The target is a cupin type-1 domain-containing protein from Acetobacter.

Target sequence: MKKIVLSALLMLGLHSAAMAETYTFTPDDFTYITVHDVAKIAPVVMDETGKPKTVFLKIPKGNILPPPGVEKGYRVFTVISGPVFWGDGDVVDPAKEKRLPAGSVIVVPPMKGHHWVAAREGDILMQGVVVPDKTFVPVIANKIAN

Starting minibinder sequence: SEEEREEAIEAIKLILENYDKADETGDPKAVAIVAVNLGIVLDYFGIPIQIWAYYAFFGQANSFMEELLKKAKQ

Predicted structure:
């Protein structure tokens, strides 16, 4: 019995890995829920602990998503529609915001907190991804080193 | 019920004890402990998975569970 159960688990594992398909998701698959009264989030790809690896984040025009907590990995955001007004710090200060149009990429280093996102000109849609590589360096790495 | 409340408290404690290891290393035992107990906690409080996802994505998984622990003990 134990040998049969072990062999079945190994075959299921090998079968799953060998037969893995491309996974696709369309916007109709996403379930958004409101957070902080001002933003909507849809997790798309989650690990077994329910931690999302890919999310979509909507912030309607006129709203500001307050500073989040810290994350041990990199968070990479792509602005799908915007612009995004991104600021670093504990306190929202419009004078410190960077205007980031659609197509922009935002790389948040590990353990960096205290940034905010403002939808000052239009609705924001961003994709967010957690990248666990602690040595990750963006393609435009000289910009970070300076 | 009191039994469900006590189960939820124990589930939160197990998540707090194992989440960092599961997240940082992928250790299968730690991952399984978090996964099972997350289901118990979300069920007890009636919390959608998307709320957990928000806090986990933004590095607030442990602080979220600490707040739920305080609520369960009240």
């Amino acid at each position: 019995m134990k040998k049969i159960v072990l062999s079945a688990l190994l075959m299921l594992g090998l079968h799953s890995a060998a037969m893995a398909e491309t996974y696709t998701f369309t916007p109709d698959d996403f379930t958004y829920i409101t957070v902080h009264d001002v933003a909507k989030i849809a997790p798309v790809v989650m690990d077994e602990t329910g931690k999302p690896k890919t999310v979509f984040l909507k912030i309607p025009k006129g709203n500001i998503l307050p500073p989040p907590g810290v994350e041990k990995g990199y968070r990479v955001f792509t602005v799908i529609s915007g612009p995004v007004f991104w600021g670093d710090g504990d306190v929202v200060d419009p004078a410190k915001e960077k205007r980031l149009p659609a197509g922009s990429v935002i790389v948040v280093p590990p353990m960096k907190g205290h940034h905010w996102v403002a939808a000052r000109e239009g609705d924001i849609l961003m994709q967010g991804v957690v990248v666990p590589d602690k040595t990750f360096v963006p393609v435009i790495a000289n910009k970070i080193a300076n | 019920s009191e039994e469900e409340r006590e189960e939820a408290i124990e589930a939160i404690k197990l998540i707090l004890e194992n989440y960092d290891k599961a997240d940082e290393t992928g250790d299968p035992k730690a991952v399984a402990i978090v996964a099972v107990n997350l289901g118990i906690v979300l069920d007890y409080f009636g919390i959608p998975i998307q709320i957990w996802a928000y806090y986990a994505f933004f590095g607030q998984a442990n602080s979220f569970m600490e707040e739920l622990l305080k609520k369960a003990k009240q």

All structures and outcomes described here come from a model, and none has been tested experimentally.

Carrying Y54V/F57W, the binder is predicted to attach to the target more firmly. Both positions lie in its third helix. Valine gives up the tyrosine's contact with target V35 and hydrogen bond to H36, settling against I33 and I41. Tryptophan occupies the same largely hydrophobic site as phenylalanine, lined by target P52, V55, R75, F77 and G128 to V130, and also reaches I41. The pose shifts, and the smaller residue may make room for the larger, although their contributions cannot be separated. This design becomes the baseline, the best so far, on which further mutations are made.

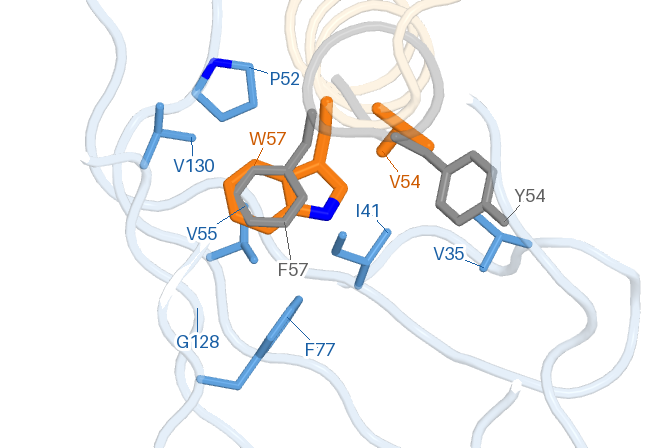
Y54V/F57W among target residues including I41, P52 and F77, with old side chains gray, new ones orange and the target's blue. Throughout, dashed lines are the polar contacts of just the one model drawn; the discussion ignores those that don't recur across predictions.

For the G39M variant, predicted affinity stays about level with the baseline. Neither glycine nor methionine makes a consistent target contact from this position in the second helix, which probably explains the indifference. The mutation is not kept.

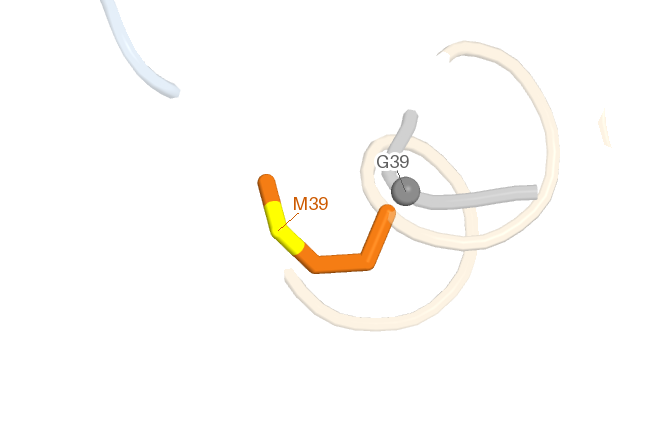
G39M, with no target residue near enough to be drawn.

With V31R introduced, the computed affinity rises. Valine in the second helix merely rests against target E48 and T49. Arginine preserves those contacts and adds salt bridges to D47 and E48, so its positive charge appears to suit this acidic loop. Binder A35 also comes to lie against E48, and V31R joins the baseline.

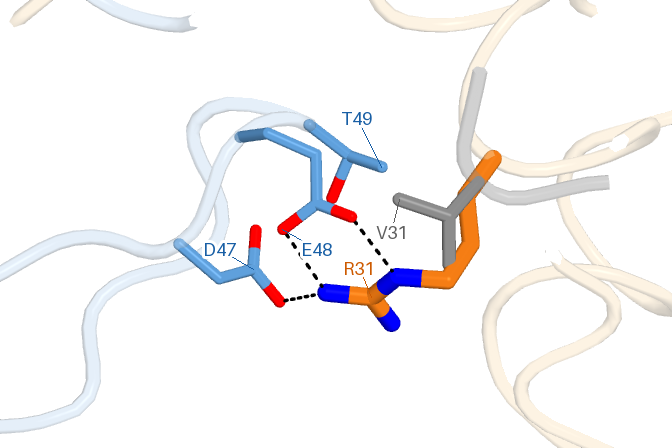
V31R beside target D47, E48 and T49.

Given V54W/W57F, the model expects greatly diminished binding. Tryptophan at 54 reaches target V35 and L65 and hydrogen-bonds to H36, but leaves I33 and P43. Phenylalanine stays in the hydrophobic site, while it and binder F58 both lose target I41. Together with the first design, this suggests a preference for a small residue at 54 paired with a large one at 57, and the baseline retains that arrangement.

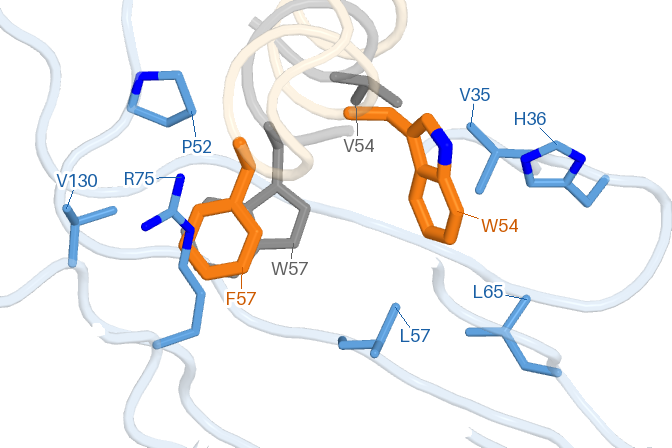
V54W/W57F near target V35, H36, P52, L65, R75 and V130.

Carrying R31V/Q50E, the binder should attach less firmly, according to the model. Valine cannot form the salt bridges to target D47 and E48. Glutamate, in the third helix, keeps the glutamine's contacts with target T31, I33 and P43 but brings a charge to a mostly nonpolar surface. Either change could be costly, and neither is adopted.

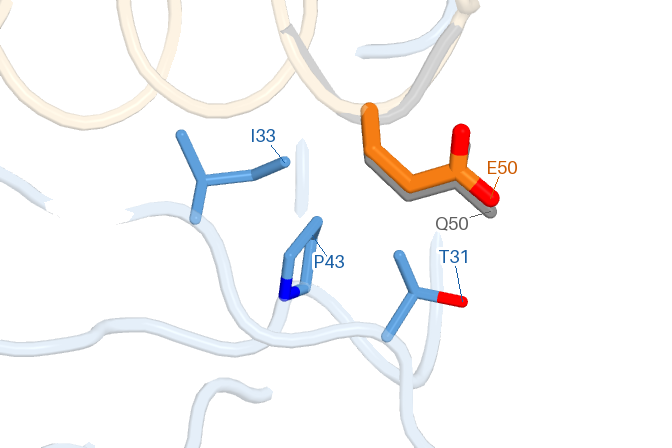
Q50E against target T31, I33 and P43.

For the Y19P variant, predicted affinity falls. Tyrosine and proline both only graze target K51, so the contacts offer no explanation. Proline may instead disturb the binder's first helix, since it lacks a backbone amide hydrogen. The baseline stands.

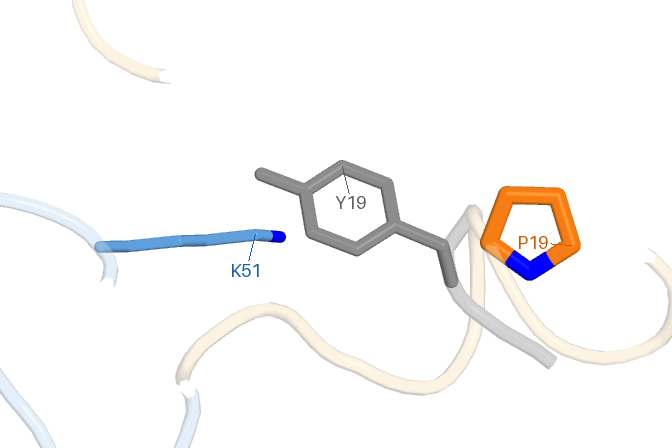
Y19P near target K51.

With Y19Q introduced, the modelled affinity increases. Glutamine lies against target K51 and hydrogen-bonds to it, plausibly a better use of the position than the tyrosine's glancing contact. Binder D20 also gains a salt bridge to target K72, and binder W52 now meets K51. The mutation is carried forward.

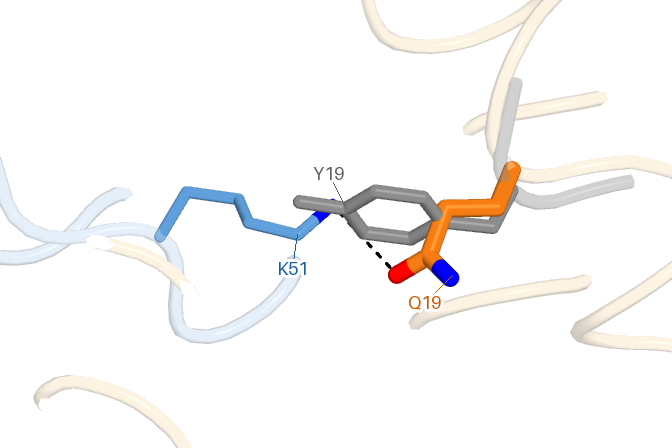
Y19Q beside target K51.

Given I49E, the model expects much weaker binding. Isoleucine at the start of the third helix rests on target M46, and a charged carboxylate is probably a poor partner for that nonpolar side chain. The variant yields no reliable pose, so its contacts cannot be interpreted. I49 stays.

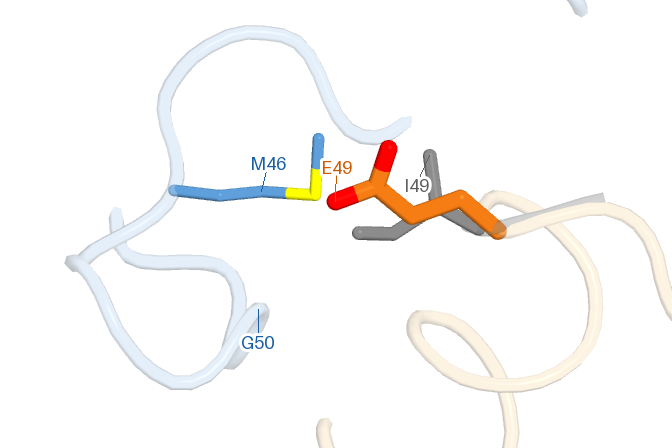
I49E with target M46 and G50.

Carrying D23W, the binder is predicted to hold the target far less firmly. Aspartate in the first helix forms a salt bridge with target K51. Tryptophan lies against that lysine and hydrogen-bonds to target T49, but the salt bridge disappears, as do the binder's Q19 hydrogen bond and D20 salt bridge. The bulky ring seems to disrupt more polar pairing than it can replace, and it is not retained.

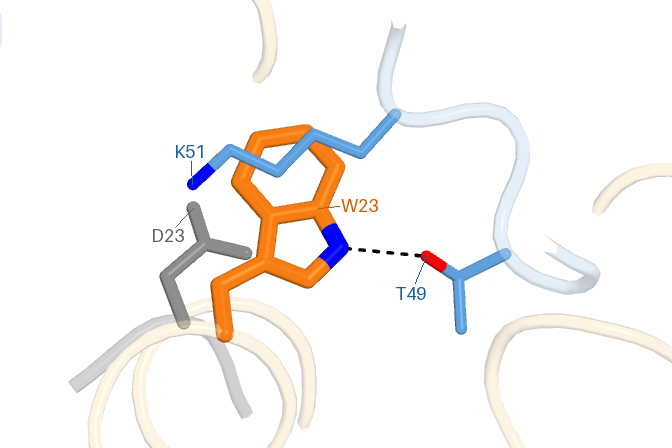
D23W beside target T49 and K51.

For the W52F/A61P variant, predicted affinity rises. Phenylalanine in the third helix keeps the tryptophan's contacts with target G50 and K51, though it cannot donate the hydrogen bond to the T49 backbone. Proline in the fourth helix sits against K51, which alanine scarcely reached. Closer packing around the lysine may outweigh the lost bond and the loss of binder D20's salt bridge, but neither mutation can be credited alone. Both enter the baseline.

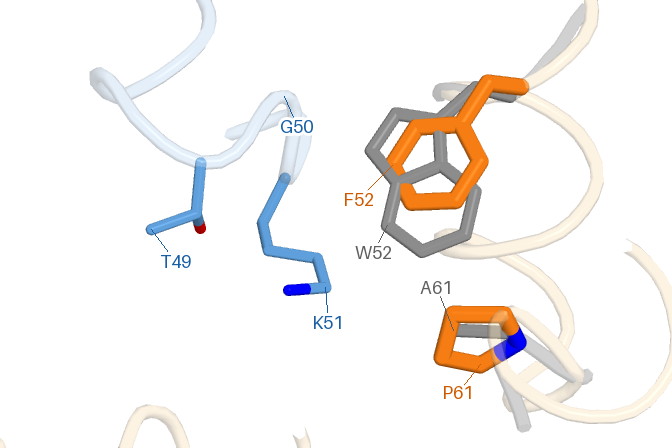
W52F/A61P around target T49, G50 and K51.

With E24L/I49V introduced, the computed affinity drops sharply. Leucine in the first helix only brushes target K72, as glutamate did, and M111, while valine still touches target M46. Elsewhere, binder F52 loses target K51, and W57 loses a backbone hydrogen bond to target R75. Removing a charge near K72 or shortening residue 49 might loosen the fit, but the contacts do not single out a cause. The pair is discarded.

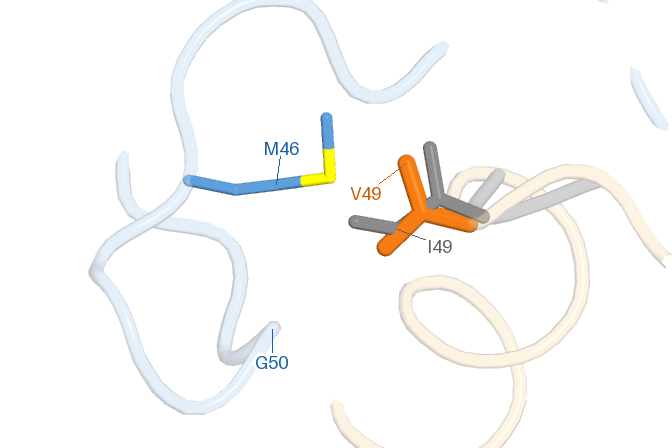
I49V near target M46 and G50.

Given Q50L/F58N, the model expects strongly diminished binding. Leucine touches the same target residues as glutamine. In the third helix, however, asparagine gives up the phenylalanine's packing against target I41 and P68, leaving only marginal contacts. Loss of that aromatic surface is a plausible cause, though it is not isolated, and the hydrogen bonds from binder Q19 and W57 also vanish. The baseline is unchanged.

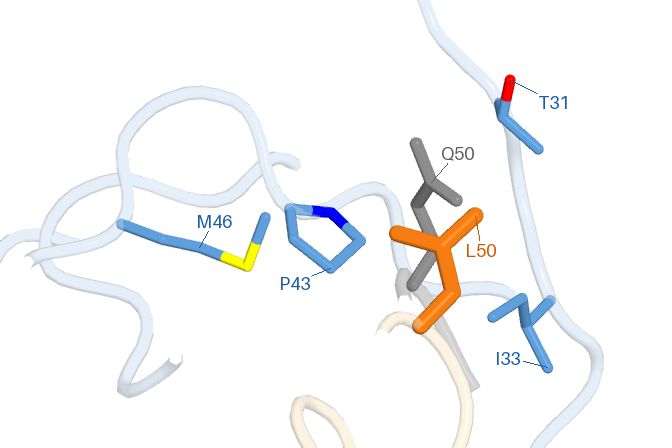
Q50L against target T31, I33, P43 and M46.

Carrying R31K/P61I, the binder is expected to attach much less firmly. Lysine pairs with target E48 but not D47, perhaps because its amine spans less than arginine's broad guanidinium group. Isoleucine hardly reaches target K51, and binder F52 loses that residue too. Both changes may contribute, and neither is kept.

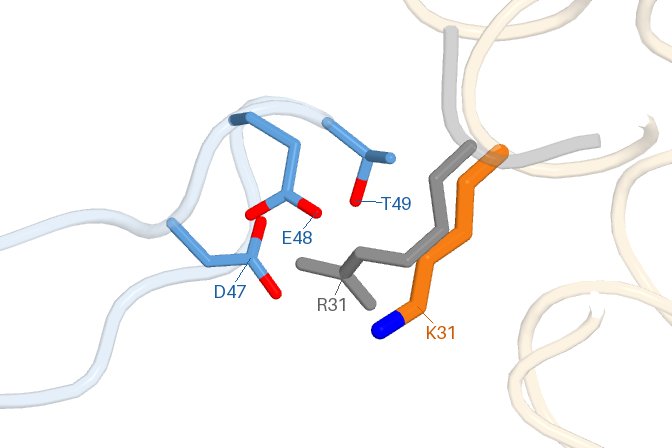
R31K beside target D47, E48 and T49.

For R31V alone, predicted affinity falls steeply. Valine touches target E48 and T49 without either salt bridge, and binder F52 again parts from target K51. This single reversion confirms the value of arginine within the model, and R31 remains.

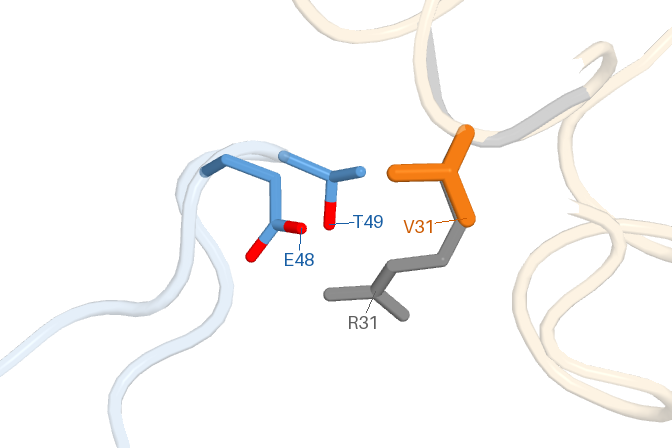
R31V near target E48 and T49, with the old binder laid onto the new pose.

With R31N/I51L introduced, the modelled affinity declines. The short, neutral asparagine touches only target T49, while leucine in the third helix preserves the isoleucine's contact with target I33. The missing salt bridges are the likelier cause, although an effect of leucine cannot be excluded. The design is set aside.

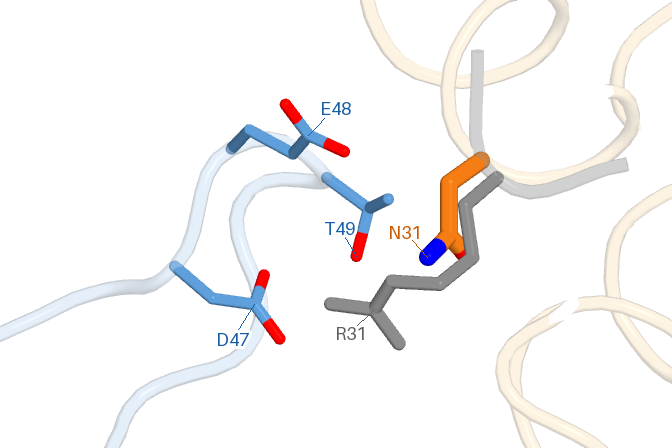
R31N near target D47, E48 and T49.

Given Q50Y, the model expects diminished binding. Tyrosine meets target T31, I33 and P43 just as glutamine does, so the contacts do not account for the decline. The rigid ring may simply fit less well, and Q50 is retained.

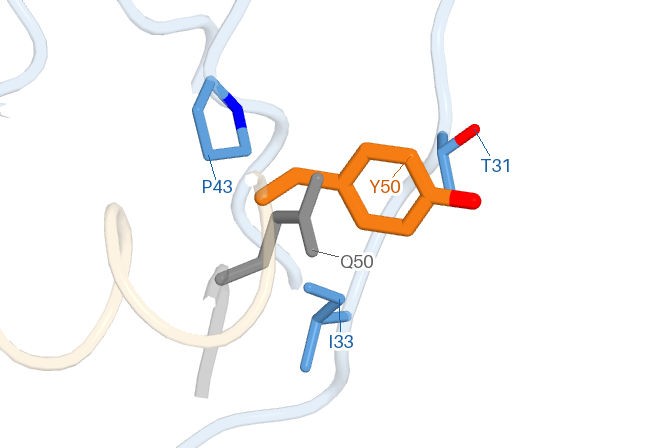
Q50Y against target T31, I33 and P43.

Carrying Q19E, the binder is predicted to attach far less firmly. The hydrogen bond to target K51 becomes a salt bridge, yet binder F52 and P61 both lose contact with that lysine. Since binder D23 already pairs with K51, a second carboxylate may draw it away from its packing partners. Glutamine stays.

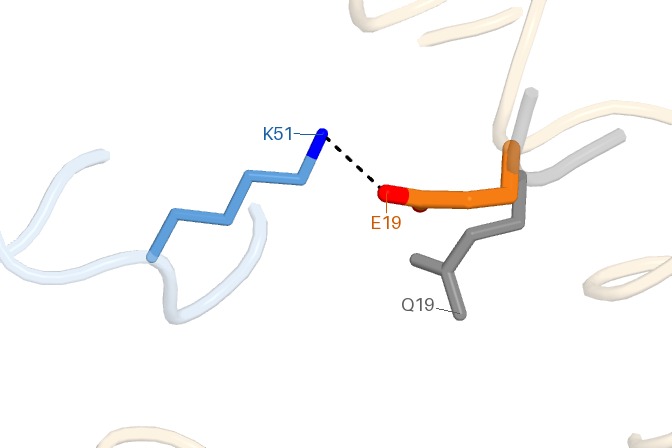
Q19E beside target K51.

The best design overall carries Y19Q/V31R/W52F/Y54V/F57W/A61P. It is predicted to bind far better than the starting minibinder, and its interface is modelled with confidence.

Final sequence: SEEEREEAIEAIKLILENQDKADETGDPKARAIVAVNLGIVLDYFGIPIQIFAVYAWFGQPNSFMEELLKKAKQ

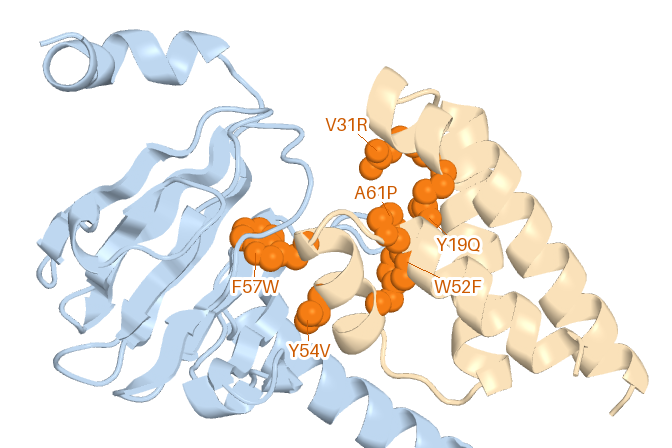
The final complex, with the target pale blue, the binder pale orange and side chains that differ from the start as orange spheres.

The predictions favor a binder whose third helix covers the target's hydrophobic strands. Binder W57 fills the site around target V55, F77 and V130, paired with a small valine at 54 and an aromatic F58 against target I41 and P68. Isoleucine is preferred at 49, against target M46, and glutamine at 50, where no replacement appears in an improved design.

On the target's neighboring loop, the predictions favor binder R31 bridging D47 and E48. Target K51 is best served by a neutral hydrogen-bonding Q19, an acidic D23 and packing from F52 and P61. They disfavor a negative charge at binder position 19 or 49, proline at 19, tryptophan at 23, loss of arginine at 31, and the pairing of a bulky residue at 54 with a smaller ring at 57.